Q: The target is an Enhancer of rudimentary-domain-containing protein from Mucorales: MTVHTILLTQKDQSPASRTYFDYETIASAMDNIAGLYEQKLQQENPRLGEIQYRAEDLFHFIDSHKEFVALVFDPSSSNYRPRDKEWIKQSLLRHFSNARSDPPQPRQQHQQQRSRGGGGYHRQSRRW

The starting design is a 63-residue minibinder: QYFSRRELDRFFRILRRFMDRFSEEEADYMYEWVLAATGRRLARDLRREFRRFMREYREARRQ

The two are predicted to dock like this:
Amino acid sequence: MTVHTILLTQKDQSPASRTYFDYETIASAMDNIAGLYEQKLQQENPRLGEIQYRAEDLFHFIDSHKEFVALVFDPSSSNYRPRDKEWIKQSLLRHFSNARSDPPQPRQQHQQQRSRGGGGYHRQSRRW
Amino acid sequence: QYFSRRELDRFFRILRRFMDRFSEEEADYMYEWVLAATGRRLARDLRREFRRFMREYREARRQ
């Protein structure tokens, strides 16, 4: 039985900014949380290929949300456990520390740019 | 940016797929989350569909 994970987010004070996601595994949830931030970076910098960022940048993104909660299925108790921002940050650290030696992560590139410093492309890469 | 009809349909697909894992309290919590971000035009439909889902849920657990 997989560790089904539901992510509930609210960007700002308005409930209309709420959304949800679901993932088959906690590992997929962690990859996709980083992907949310990477998508935001790409949208704000649409001409850049890859943008480097640090774990602290991702954590700040999480903290900027009004709500950011994971419901993580626990097979041993057969229930979903609510997990707050701090738990999620620690889970991200564990996940990406272990995954550094196994790195097939989605790259988010819209378009390569050649202008800044003769190849100043930024890649979405985690500097953890 | 209220949920679209498509997003509400997806929500119920998730609930049904995992209905043997959710408690009633957990289902209610997720429903309230989604309802808060649902516009008035779709809210009546959402409430109706959730009531139908909960009847299915309760019936399944009696088996």

How does it sit?

A: All structures and outcomes here are computed rather than measured. Two binder helices lie against the target's strands. On the first, Arg10 and Arg17 form salt bridges with target Asp22 and Glu24, while Arg21 reaches target Met1, Thr2, Phe73 and Tyr80. On the second, Tyr29, Met30 and Trp33 cover a patch including target Ile6, Leu8 and Leu71.

Q: Any binding benefit from E32Q+A37Y?

A: None; it's a large predicted liability. Binder Glu32 and Ala37, on the second helix, only graze the surface around target Arg18. The variant has no reliable placement, so contacts can't explain the loss. The starting sequence remains the working design.

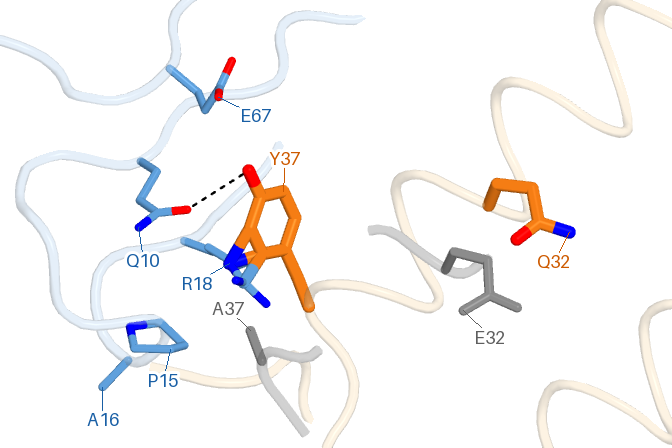
E32Q+A37Y near target Pro15, Ala16 and Arg18, with old side chains gray, new ones orange and target residues blue. Throughout, dashed lines are the polar contacts of just the one model drawn; the description keeps to bonds found in a majority of the models.

Q: How's binding affected by R10E+W33F?

A: Very negatively, as modelled. Binder Glu10 loses the salt bridge and may repel target Asp22. The smaller Phe33 keeps target Leu8, Thr9 and Arg18 but loses Gln10, Glu67 and the hydrogen bond to Thr19's backbone. Either substitution could be responsible.

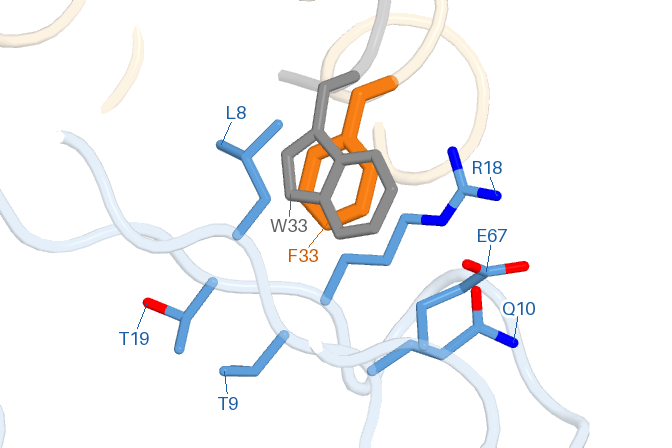
W33F among target Leu8, Gln10, Arg18 and Thr19.

Q: Does R21Y+V34I leave binding unchanged?

A: No, predicted binding drops sharply. Binder Tyr21 keeps target Phe73 and Tyr80 but loses Met1 and the bond to Thr2's backbone, and binder Glu26 releases Tyr80. Ile34 rests on target Tyr20 as valine does, which tentatively points to position 21.

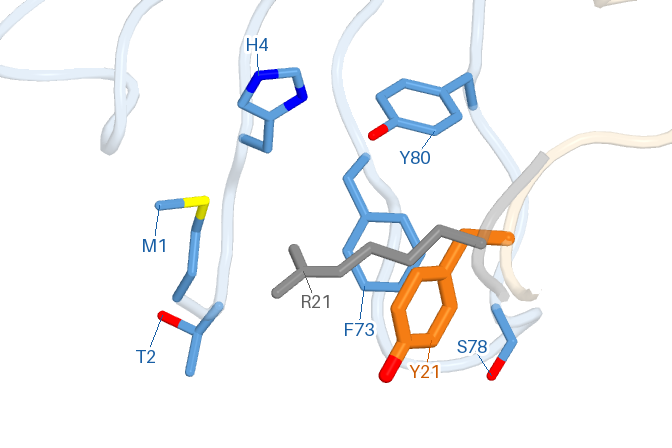
R21Y near target Met1, Thr2, Phe73 and Tyr80.

Q: Which direction does binding move with R10V+E26D?

A: Steeply downward, in the prediction. Binder Asp26 preserves glutamate's packing and hydrogen bond with target Tyr80. Uncharged Val10 cannot pair with target Asp22, which seems the likelier cost.

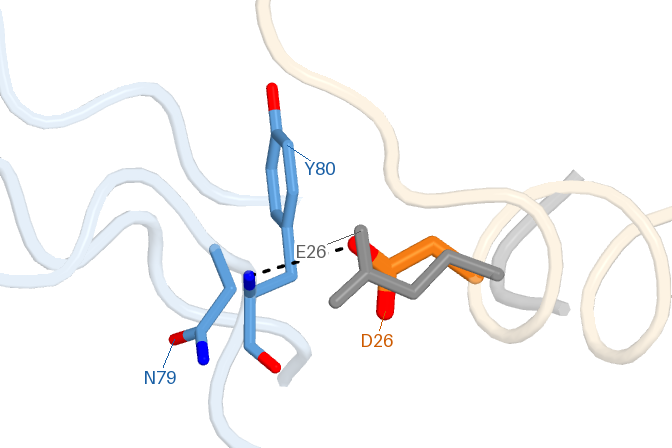
E26D beside target Asn79 and Tyr80.

Q: Characterise the effect of R21H+A36D on binding.

A: Unfavourable: computed binding suffers greatly. Binder His21 trades target Met1 and Thr2 for hydrogen bonds with Ser78 and Tyr80, while binder Glu26 loses Tyr80. Asp36 only brushes target Arg18, where alanine packs, despite their opposite charges.

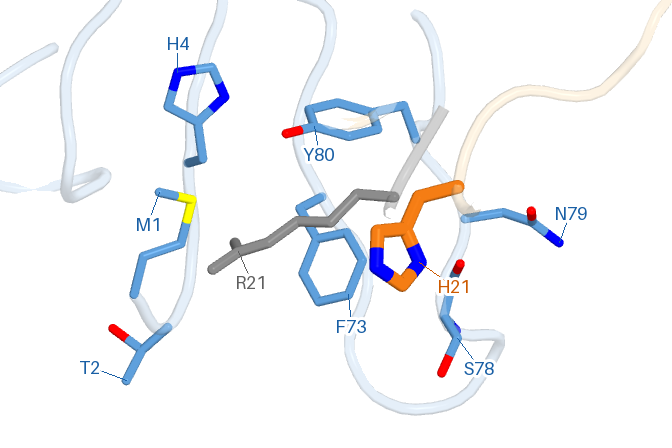
R21H near target Thr2, Phe73, Ser78 and Tyr80.

Q: Is F11H+E26M worse at binding than the working design?

A: Yes, it's predicted to be far worse, with no dependable bound arrangement. Binder Phe11 normally lies against target Tyr20, and Glu26 bonds to target Tyr80's backbone. Histidine is more polar and methionine lacks the carboxylate, so either might hurt.

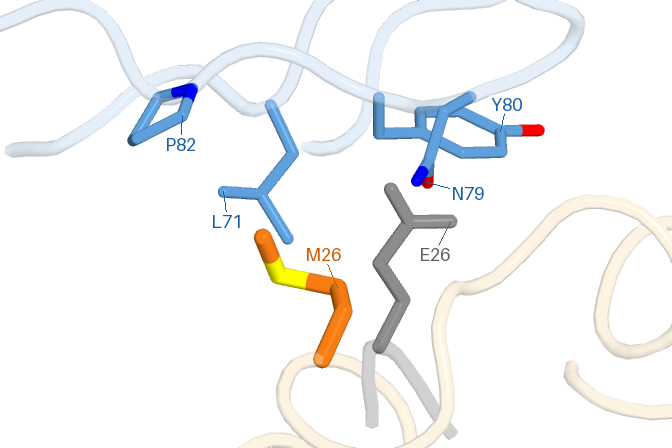
E26M near target Leu71, Asn79 and Tyr80.

Q: Any binding benefit from E7D+E25G?

A: Yes, a predicted benefit, and this becomes the working design. Binder residue 7 still bonds to target Tyr20 through its own backbone, and residue 25 has no lasting contact either way. Target Arg18 gains binder Ala37 and a bond from Trp33's backbone, but loses Ala36. These shifts don't clearly explain the gain.

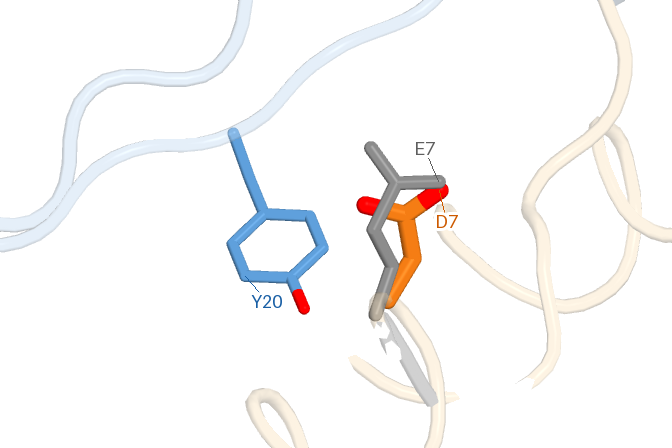
E7D beside target Tyr20.

Q: How's binding affected by R10M+E26W?

A: It's expected to weaken greatly. Binder Trp26 spreads over target Ile6, Leu71 and Tyr80 but gives up glutamate's hydrogen bond, and Met10 loses the bridge to target Asp22. Extra hydrophobic packing apparently doesn't compensate for the lost polar contacts.

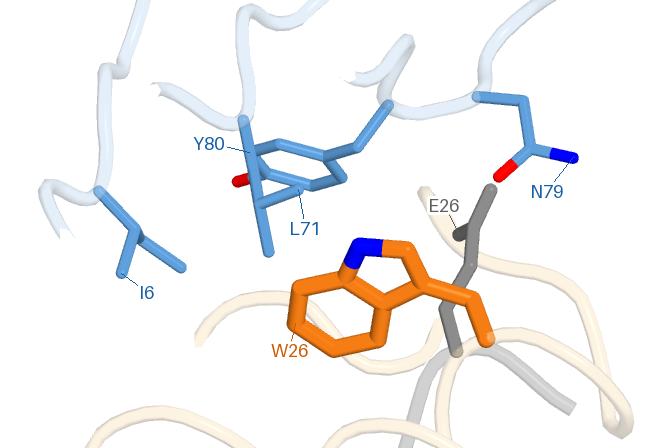
E26W near target Ile6, Leu71 and Tyr80.

Q: Does R21G+W33F leave binding unchanged?

A: No, modelled binding goes far down, and no convincing complex emerges. Binder Arg21 and Trp33 each contact a broad patch, so shrinking both plausibly loosens both helices.

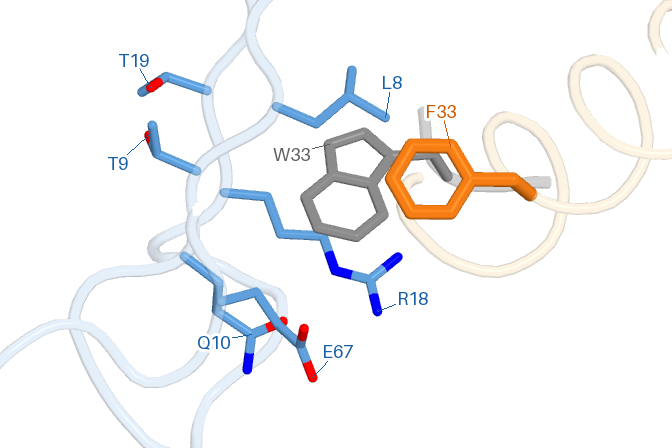
W33F overlaid on the earlier design's pose, near target Leu8 and Arg18.

Q: Which direction does binding move with M30E+A36G?

A: Sharply downward, by prediction. Binder Met30 covers target Ile6 and Leu71, a hydrophobic surface likely to disfavour charge. Ala36 hardly contacts the target, but glycine could destabilise its helix. The variant's placement is uncertain, so both ideas remain inferences.

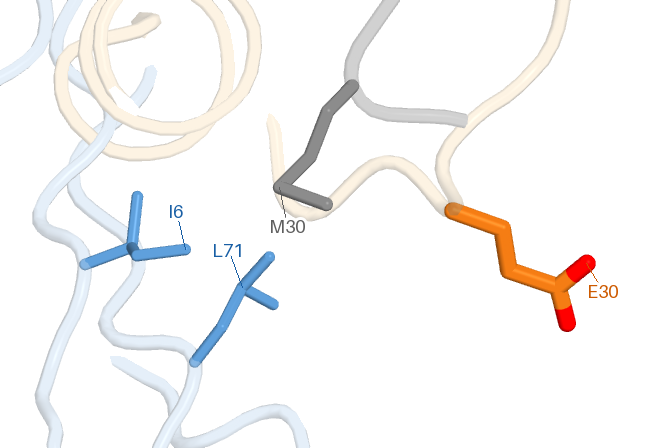
M30E overlaid on the earlier design's pose, beside target Ile6 and Leu71.

Q: Characterise the effect of Y2G+F3L on binding.

A: Favourable: predicted binding improves, and both substitutions join the working design. In the binder's opening loop, Gly2 largely lets go of target Ala16, and Leu3 keeps target Thr19 without phenylalanine's contacts to Arg18 and Tyr20. Binder Ala36 gains target Arg18, and Ala37 gains target Ala16. A slimmer loop may let the second helix settle, though neither substitution is tested alone.

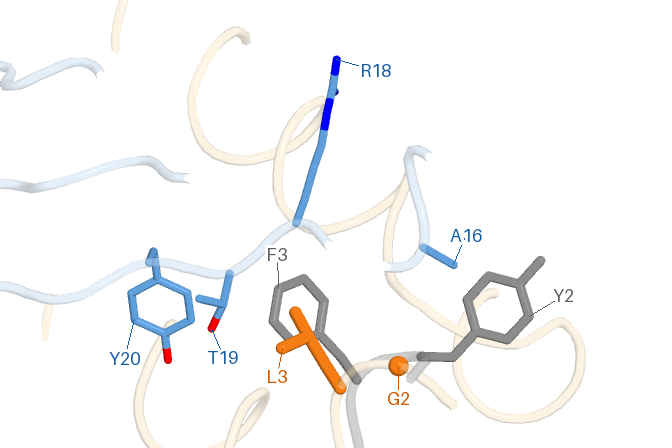
Y2G+F3L near target Ala16, Arg18, Thr19 and Tyr20.

Q: Is L3E+A37V worse at binding than the working design?

A: Yes, much worse as computed, with no trustworthy pose. Glutamate adds charge where binder Leu3 meets target Thr19. Valine, bulkier and less helix-friendly than Ala37, might crowd target Ala16 and Arg18.

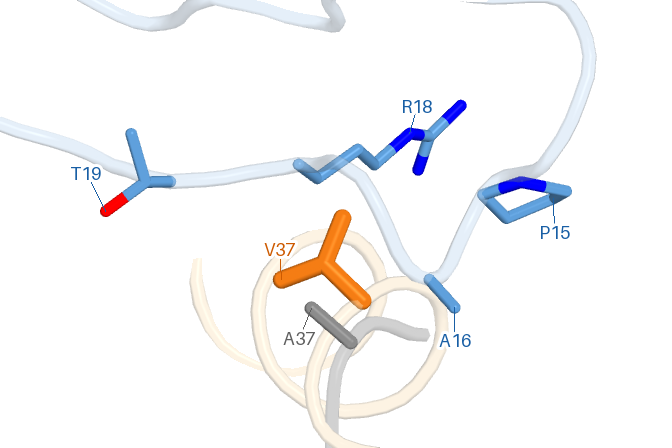
A37V overlaid on the earlier design's pose, near target Ala16 and Arg18.

Q: Any binding benefit from L3V+R10S?

A: None; it's a major predicted liability. Binder Val3 loses target Thr19, Ser10 loses the bridge to target Asp22, and Arg21 slips from target Met1 and Thr2. The damage seems to extend along the first helix.

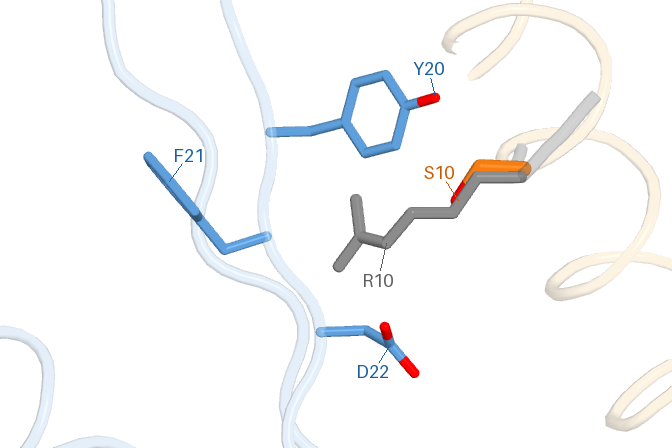
R10S near target Tyr20 and Asp22.

Q: How's binding affected by R21E+E26D?

A: Very negatively, in the prediction. Binder Glu21 retains target Phe73 and Tyr80 but loses Met1 and cannot donate arginine's hydrogen bond to Thr2. Asp26 still touches target Tyr80, this time without bonding to its backbone. Packing alone appears insufficient.

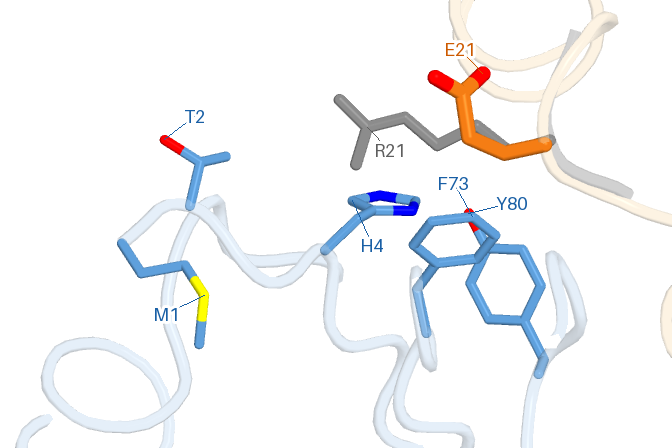
R21E near target Met1, Thr2, Phe73 and Tyr80.

Q: Does R10G+I14W leave binding unchanged?

A: No, computed binding falls heavily. Binder Trp14 leaves isoleucine's contact with target Tyr20, reaches His4 and Ile6, and hydrogen-bonds to Asp22. That apparently cannot offset the salt bridge missing with Gly10, or binder Arg21's release of target Met1 and Thr2.

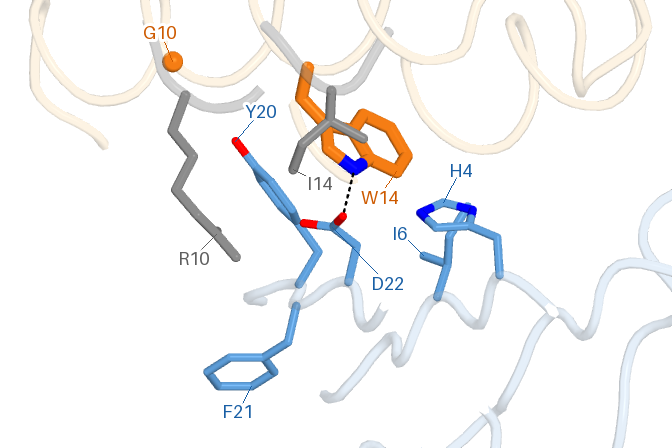
R10G+I14W near target His4, Ile6, Tyr20 and Asp22.

Q: Which direction does binding move with R21G+W33F on the current working design?

A: Far downward again, as predicted, with no settled pose. The slimmer loop doesn't rescue this pair, which removes the binder side chains that bond to the backbones of target Thr2 and Thr19.

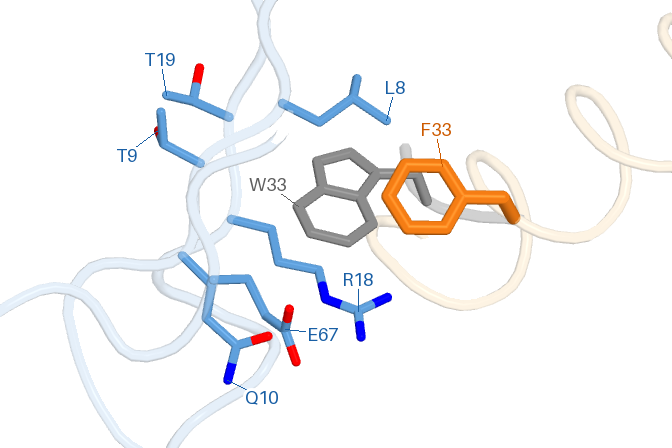
W33F overlaid on the earlier design's pose, near target Leu8, Arg18 and Thr19.

Q: Which design is best overall?

A: The one carrying Y2G+F3L+E7D+E25G, which has a confidently modelled interface and better predicted binding than the start: QGLSRRDLDRFFRILRRFMDRFSEGEADYMYEWVLAATGRRLARDLRREFRRFMREYREARRQ

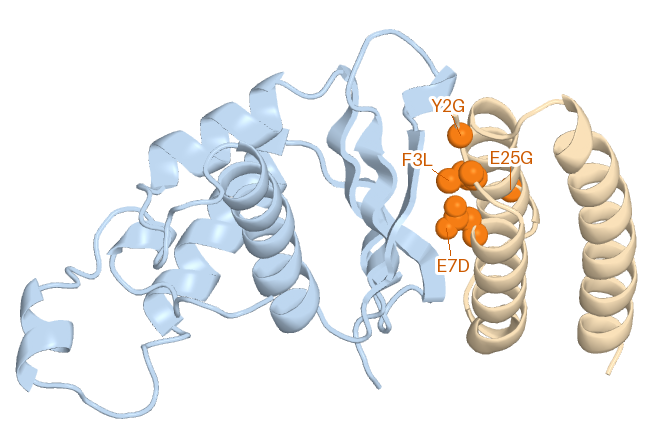
The final complex, with target pale blue, binder pale orange and substituted side chains as orange spheres.

Q: What does this target want from a binder?

A: The predictions favor a hydrophobic centre flanked by specific polar contacts. Binder Tyr29 and Met30 cover the target's Ile6, Leu8 and Leu71 patch, while binder Phe11, Ile14 and Val34 surround target Tyr20. Trp33 offers both a broad ring and a hydrogen bond to target Thr19.

They also favor long, positive side chains at binder positions 10 and 21, reaching target Asp22 and Thr2's backbone, and glutamate at 26 against target Tyr80. Smaller residues suit the opening loop, as Gly2 with Leu3, and alanines fit at 36 and 37.

They disfavor replacing either of those arginines, shrinking Trp33, putting charge at 30 or adding bulk at 37. Every trial pairs two substitutions, so each single-position preference is an inference, best supported where losses recur, as at binder Arg10 and Arg21.